The starting design is a nanobody directed at an HPr family phosphocarrier protein.

Target sequence: MGILNSKTNSNSDPEDPNSNKVVREFVVGNKLGLHARPAAMFVRIANRYNSEIWVEKDGEEINGKSIMGLMLLAAGCGSRLKVTAIGPDARDAVGDLQELISRKFDEE

Starting binder: EVQLQASGGGLVQAGGSLRLSCAASRSLSIDSVMGWYRQAPGKQRELVASIIGGDRTEYPDSVKGRFAISRDNAENTVYLQMNSLKPEDTAVYYCNTIDDDLNEFWGQGTQVTVSS

Predicted structure:
């Protein structure tokens, strides 16, 4: 009988291979939402990074490096987006994306 | 600053092909995002093809495998090859670019009509 240690294996839990995973929620603040220009701006930033980038709205998740995916989210003003970055540069990627979204994609 | 001229539309029978062209008035950075959109009467404009960096292309499922976007930087022109056309592809087609300064430009539309 293998004893699965019923303690959580707290400090030595091998289940965290994604120490470079960053998750952050944002609100789309520009009037026209995530149309062609903001989607292009997002993808240009995302493509600078090696991390995987995923964007979720209302339970639908798309590749954050995909203009088509971003357009399909149909995220209007006030939409909540969950951005997940996974990889060695995930923190920097999310930081740049946060800055873009906080500027409302340089739009009203 | 950038003027886009879309052309190549017309009347074609179902199953046929058309090639749309979008000529830019000046050269655009390889990092420009270029795309083709379409709008049928009473419907919203939809993205049907995009290209970034000269080779990163994307399509919605409705046209994937039938439409192909390409870019000729020497001629400052973007193409949309449309094959296996269906009546539901009938629309005005527009080209669009977002340049490296993040300015967005739209071309005039070109009508595509697919008869059964």

Residues are numbered sequentially along each chain, not by an antibody scheme. All structures and binding changes here are computed predictions, not laboratory measurements.

The binder sits against a largely helical surface in two places. In one, its Leu47, Glu58 and Pro60 gather around the target's Met68, while its Val33 and Ile52 touch Ile67. In the other, Ile98 and Leu102 of its CDR3 loop rest on the target's Arg37, Ala40 and Met41, and the backbones of Asp31 and Asp99 hydrogen-bond to the target's Arg44. Each variant is compared with the parent sequence, the best design up to that point.

## Variant 1: position 58

Isoleucine in place of Glu58: a much better binder, by prediction. The glutamate, in CDR2, hydrogen-bonds to the target's Ser66 and to the backbone of Ile67 and Met68. Isoleucine gives up these bonds and lies against Met68 and Leu72, greasy residues that suit a hydrocarbon side chain.

The whole binder also shifts. Its Tyr37 now touches the target's His35 and hydrogen-bonds to the Ala36 backbone, and its Glu104 hydrogen-bonds to His35, while Asp31, Val33 and Leu47 each lose a contact. The gain may owe as much to this new seating as to the local packing. The variant becomes the parent sequence.

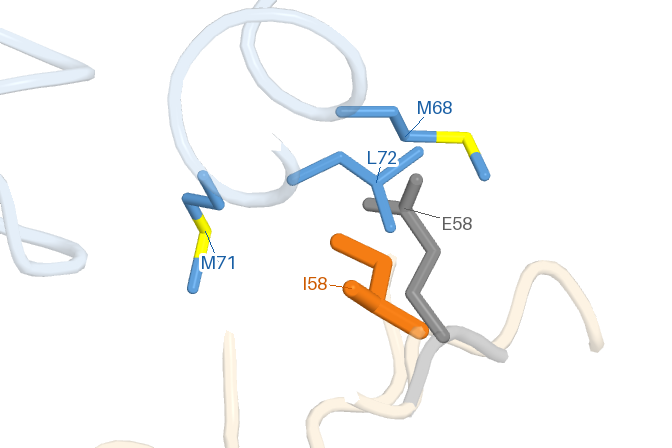
Isoleucine (new, orange) in place of Glu58 (old, gray) near the target's Met68, Met71 and Leu72 (blue), with the old binder laid onto the new pose. In every panel, a dashed line is a polar contact in that particular model; only those that persist from model to model count as bonds in the text.

## Variant 2: position 98

From what the model says, arginine in place of Ile98 likely diminishes binding greatly. The isoleucine rests against the target's Arg37, and with arginine the model cannot place the binder reliably. A longer side chain bringing positive charge up to another arginine is a plausible cause. Ile98 stays.

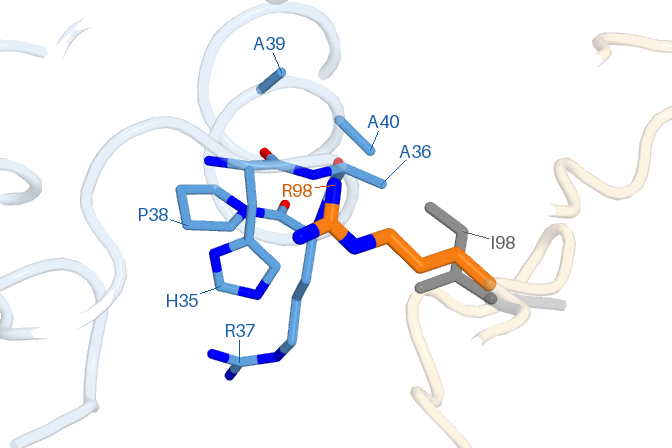
Arginine in place of Ile98, overlaid on the parent's pose beside target residues His35 through Ala40.

## Variant 3: position 50

After substitution of methionine for Ser50, the binder likely binds about as before. The serine, in CDR2, only grazes the target's Met71, whereas methionine reaches both Met71 and Ala36. There is evidently room for a larger nonpolar group, but added contact need not bring a predicted gain. The parent keeps its serine.

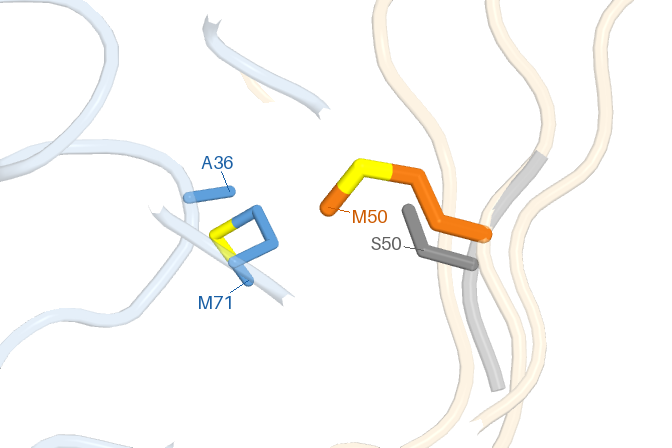
Methionine in place of Ser50, with the target's Ala36 and Met71.

## Variant 4: position 102

Applied to the parent sequence, glutamine in place of Leu102 is predicted to disfavor binding strongly. In the parent, leucine covers the target's Ala40, Met41 and Arg44. Glutamine still meets Ala40 and Arg44 but loses Met41. Its polar amide is probably a poor partner for a patch formed from a methyl group, a methionine and the hydrocarbon stem of an arginine. Leucine is retained.

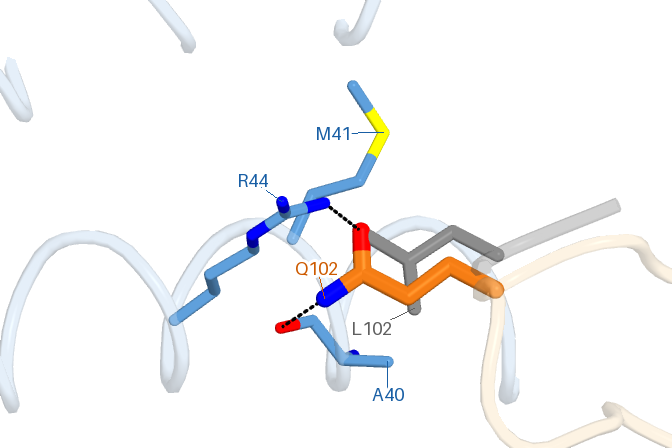
Glutamine in place of Leu102, with the target's Ala40, Met41 and Arg44.

## Variant 5: positions 57 and 58

With isoleucine in place of Thr57 and glutamate in place of Ile58, the modelled binder holds the target less firmly. Thr57 only brushes the target's Met68, and its replacement makes no lasting contact. Glu58 recovers its original hydrogen bonds, and the binder shifts: its Leu47 and Pro60 return to Met68, while its Tyr37 and Glu104 release the target's His35 and Ala36.

This largely reverses the first variant's movement, which points to position 58, although a contribution from position 57 cannot be excluded. Neither substitution is kept.

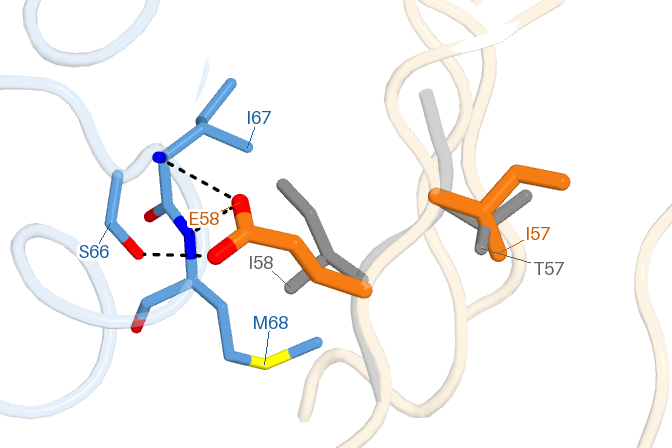
Isoleucine in place of Thr57 and glutamate in place of Ile58 near the target's Ser66, Ile67 and Met68, with the old binder laid onto the new pose.

## Variant 6: positions 58 and 59

Glutamine in place of Ile58, together with phenylalanine in place of Tyr59, seems to diminish predicted affinity sharply. In the parent, Ile58 lies on the target's Met68 and Leu72, and Tyr59 just reaches Leu72. The variant has no dependable pose. A polar amide on this greasy surface is a reasonable suspect, but its effect cannot be separated from the loss of the tyrosine hydroxyl. The parent is unchanged.

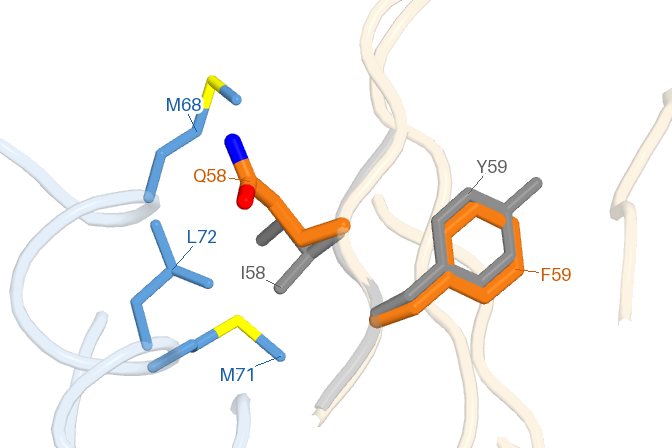
Glutamine in place of Ile58 and phenylalanine in place of Tyr59, overlaid on the parent's pose beside the target's Met68, Met71 and Leu72.

## Variant 7: position 98

Tyrosine in place of Ile98: a far worse binder in the prediction. The isoleucine's contact with the target's Arg37 gives way to an uncertain placement of the binder. Tyrosine is uncharged, so repulsion cannot explain both substitutions at this position. They do share greater size and a polar tip, suggesting that the site prefers something compact and nonpolar. Ile98 remains.

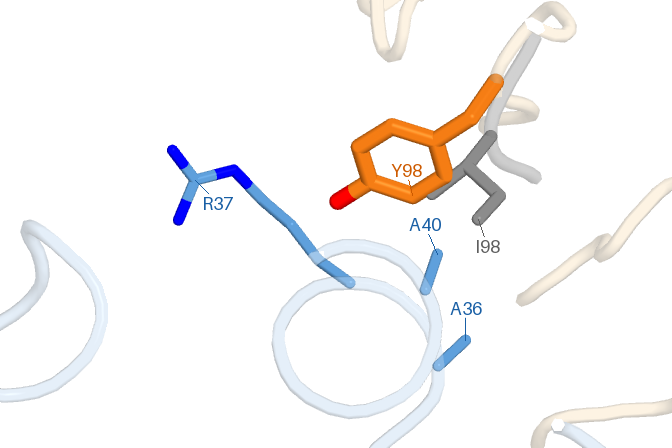
Tyrosine in place of Ile98, with the target's Ala36, Arg37 and Ala40.

## Variant 8: position 100

According to the model, phenylalanine in place of Asp100 likely diminishes binding. The aspartate, in CDR3, makes only marginal contact with the target's Arg44. In the variant, the backbone at this position hydrogen-bonds to Arg44, so the contacts do not explain the decline. One possibility is that a negative charge near the arginine helps even without close contact. The substitution is dropped.

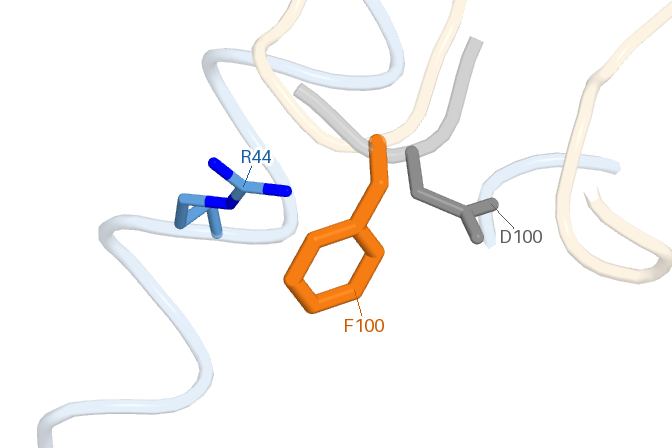
Phenylalanine in place of Asp100, with the target's Arg44.

## Variant 9: position 102

After serine is put in place of Leu102, the binder is expected to bind far more loosely. Leucine spans the target's Ala40, Met41 and Arg44, whereas the serine variant finds no convincing pose. Serine is polar, like glutamine, and also much shorter, so it probably leaves this nonpolar patch uncovered. The parent keeps leucine.

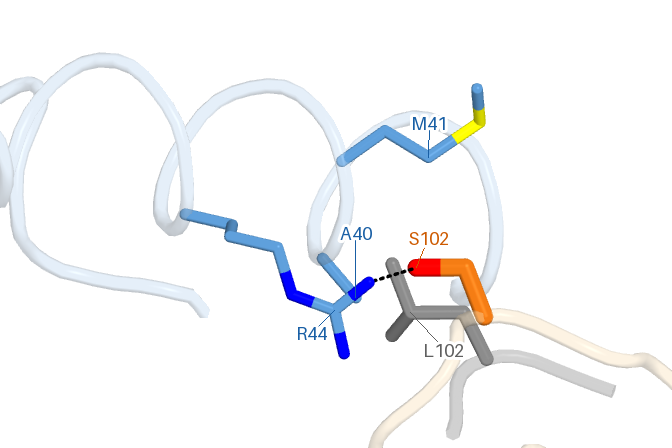
Serine in place of Leu102, with the target's Ala40, Met41 and Arg44.

## Variant 10: position 59

Applied to the parent sequence, proline in place of Tyr59 strongly disfavors binding in the model. Neither side chain does much directly: tyrosine skims the target's Leu72, and proline skims Met71 and Leu72. The neighbors change, however, as the binder's Ile58 loses the target's Met68 and Thr57 takes up that contact. Proline restricts the backbone and lacks an amide hydrogen, so it may distort the strand that presents Ile58. Tyr59 stays.

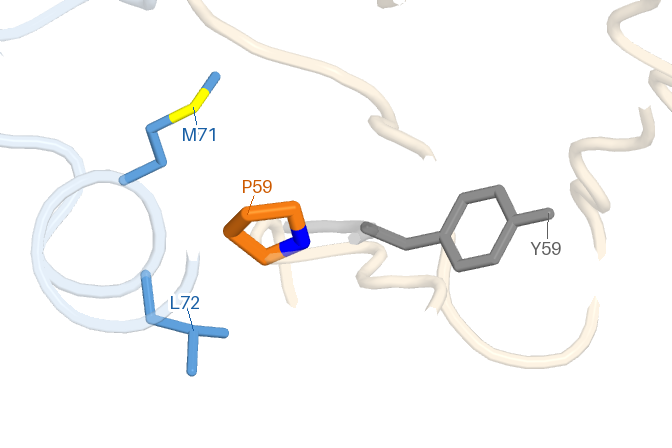
Proline in place of Tyr59, with the target's Met71 and Leu72.

## Variant 11: positions 34 and 102

With leucine in place of Met34 and phenylalanine in place of Leu102, the binder is predicted to hold the target more firmly. Position 34, in CDR1, has no persistent target contact before or after. Phe102 keeps leucine's contacts with the target's Ala40, Met41 and Arg44, and its backbone adds a hydrogen bond to Arg37.

A flat, nonpolar ring is well suited to lying against methionine and arginine. The visible change is thus at position 102, but Leu34 could act from within the fold, and neither substitution is tested alone. Both enter the parent sequence.

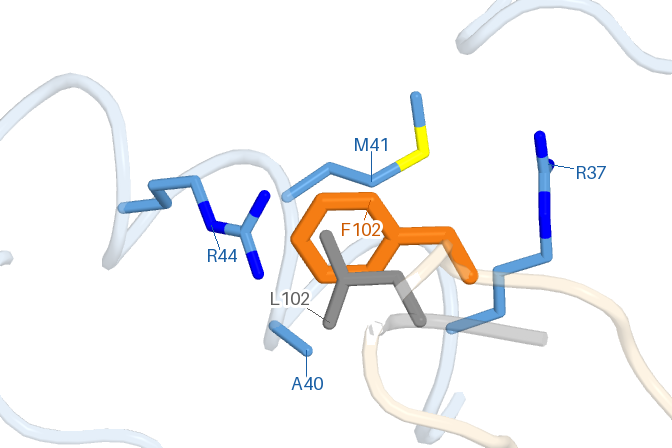
Phenylalanine in place of Leu102, with the target's Arg37, Ala40, Met41 and Arg44.

## Variant 12: position 50

Aspartate in place of Ser50 appears to diminish computed affinity severely. The serine lies at the edge of the target's Met71, and with aspartate no reliable pose emerges. Since the larger methionine is tolerated here, size is an unlikely cause. More probably, the carboxylate is shut away from water beside a nonpolar surface. Ser50 is retained.

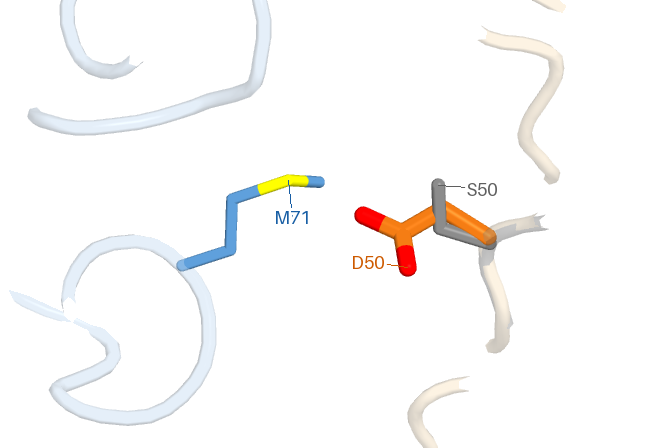
Aspartate in place of Ser50, overlaid on the parent's pose beside the target's Met71.

## Variant 13: position 102

Lysine in place of Phe102: a much worse binder, as modelled. The ring covers the target's Ala40, Met41 and Arg44, but the lysine variant cannot be positioned with confidence. Lysine probably combines poorer nonpolar cover with repulsion from the target's Arg37 and Arg44. Phenylalanine stays.

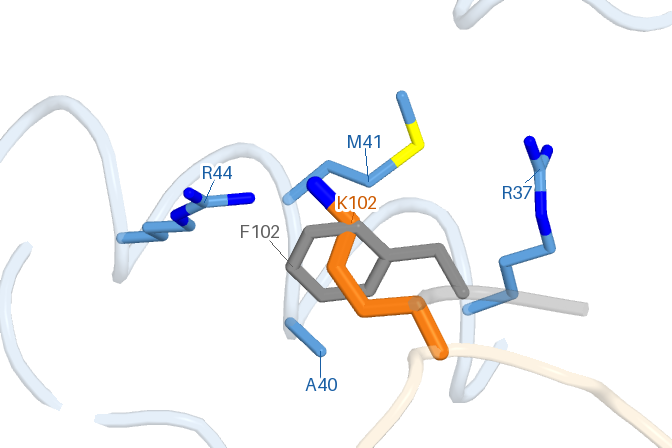
Lysine in place of Phe102, with the target's Arg37, Ala40, Met41 and Arg44.

## Variant 14: position 104

From what the model says, histidine in place of Glu104 likely diminishes binding greatly. This CDR3 glutamate hydrogen-bonds to the target's His35 and lies against His35 and Arg37, although it is also close to the target's negatively charged Glu107. Histidine would relieve that repulsion, yet it leaves the pose unresolved. The hydrogen bond and the attraction to Arg37 apparently outweigh the nearby like charge. Glu104 is kept.

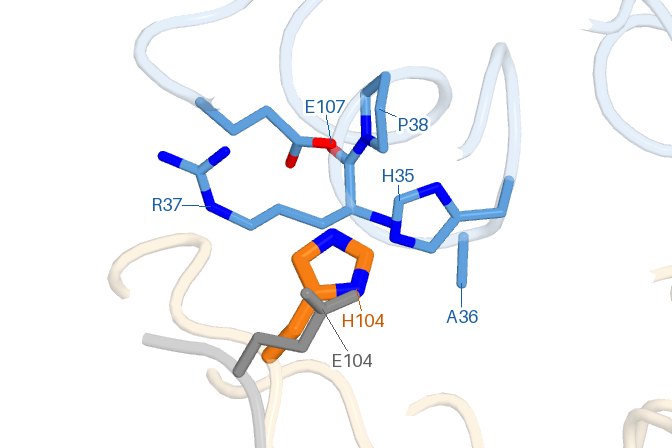
Histidine in place of Glu104, overlaid on the parent's pose beside the target's His35, Ala36, Arg37, Pro38 and Glu107.

## Variant 15: positions 52 and 58

After glutamate is put in place of Ile52 and lysine in place of Ile58, the binder likely binds far more loosely. In the parent, Ile52 lightly touches the target's Ile67 and Met68, and Ile58 now covers Met68, Met71 and Leu72. The variant yields no trustworthy pose. Both substitutions bring charge to a hydrophobic surface, and either or both could be responsible. The two isoleucines remain.

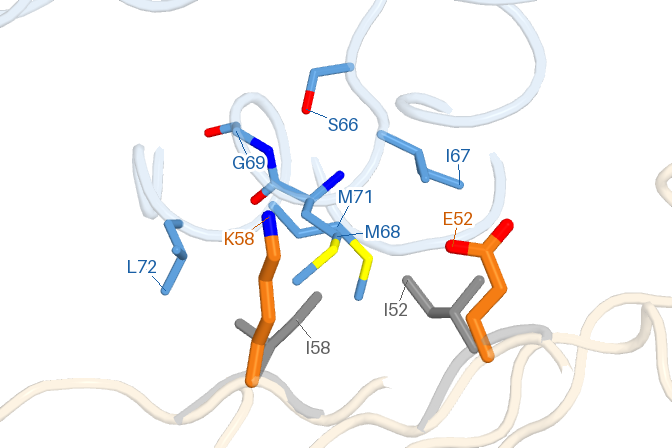
Glutamate in place of Ile52 and lysine in place of Ile58, overlaid on the parent's pose beside the target's Ser66 through Gly69, Met71 and Leu72.

## Variant 16: position 102

Applied to the parent sequence, tryptophan in place of Phe102 is expected to disfavor binding strongly. Tryptophan still touches the target's Ala40 and Arg44, but the Met41 contact and the backbone hydrogen bond to Arg37 disappear. Farther away, the binder's Leu47 loses the target's Met71, and its Trp106 loses Leu32. The double ring may be too bulky to settle in, disturbing the wider interface. Phe102 stays.

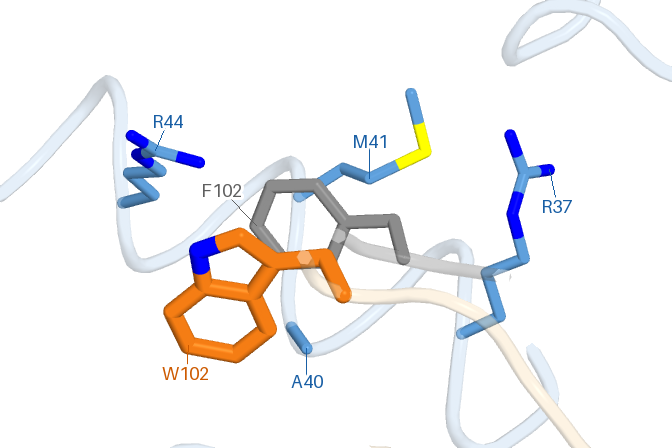
Tryptophan in place of Phe102, with the target's Arg37, Ala40, Met41 and Arg44.

## Variant 17: position 31

With leucine in place of Asp31, the modelled binder holds the target more firmly. Neither residue makes a sustained target contact in this pose. Elsewhere, the binder's Val33 gains the target's Ala36, and its Ile52 settles against Ile67 and Met68. The effect appears indirect, perhaps a small adjustment of CDR1, though the contacts do not reveal how it arises. The substitution is carried forward.

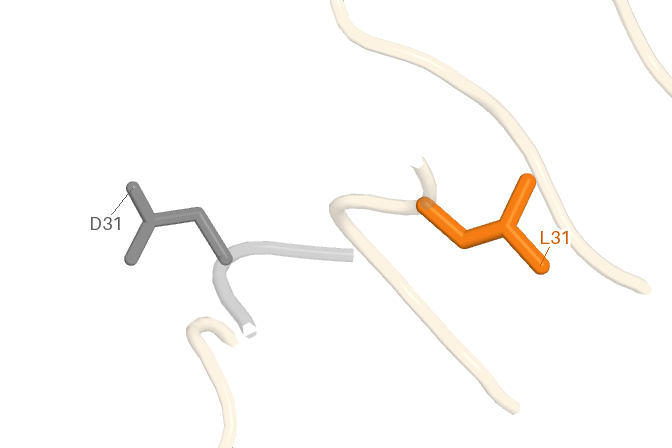
Leucine in place of Asp31, with the old binder laid onto the new pose and no target residue near enough to be drawn.

## The resulting design

The best design overall is variant 17: EVQLQASGGGLVQAGGSLRLSCAASRSLSILSVLGWYRQAPGKQRELVASIIGGDRTIYPDSVKGRFAISRDNAENTVYLQMNSLKPEDTAVYYCNTIDDDFNEFWGQGTQVTVSS

It carries Leu31, Leu34, Ile58 and Phe102. It is predicted to bind far better than the starting design, and its interface is modelled with confidence.

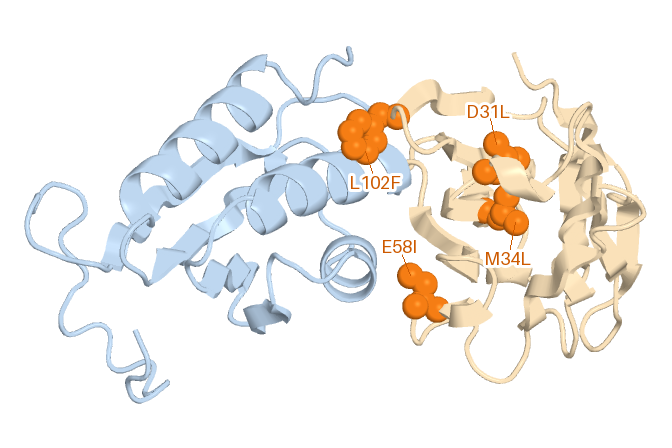
The whole final complex, with the target pale blue, the binder pale orange and the side chains that differ from the start as orange spheres.

## What the predictions favor

Against the target's Ile67, Met68, Met71 and Leu72, the predictions favor nonpolar side chains. The binder's Ile58 is central, supported by Leu47 and Ile52, and does better than a glutamate that forms several hydrogen bonds. Position 50 accepts serine or methionine but not aspartate. Charge on this surface and proline at position 59 are best avoided.

Against the target's Ala40, Met41 and Arg44, binder position 102 needs a hydrophobic side chain of moderate size, phenylalanine or leucine. Every replacement that is polar, charged or as large as tryptophan fares much worse. Beside the target's Arg37, position 98 likewise favors compact isoleucine over arginine or tyrosine.

Around the target's His35, Arg37 and Arg44, the predictions favor keeping the binder's acidic Glu104 and Asp100 and adding no positive charge. The framework completes the modelled interface, with Tyr37 and Trp106 on the target's His35, Arg45 and Trp106 on its Leu32, and Gln44 at its Gly76 and Cys77, although these positions are untested. Away from direct contact, leucine is favored over aspartate at binder position 31.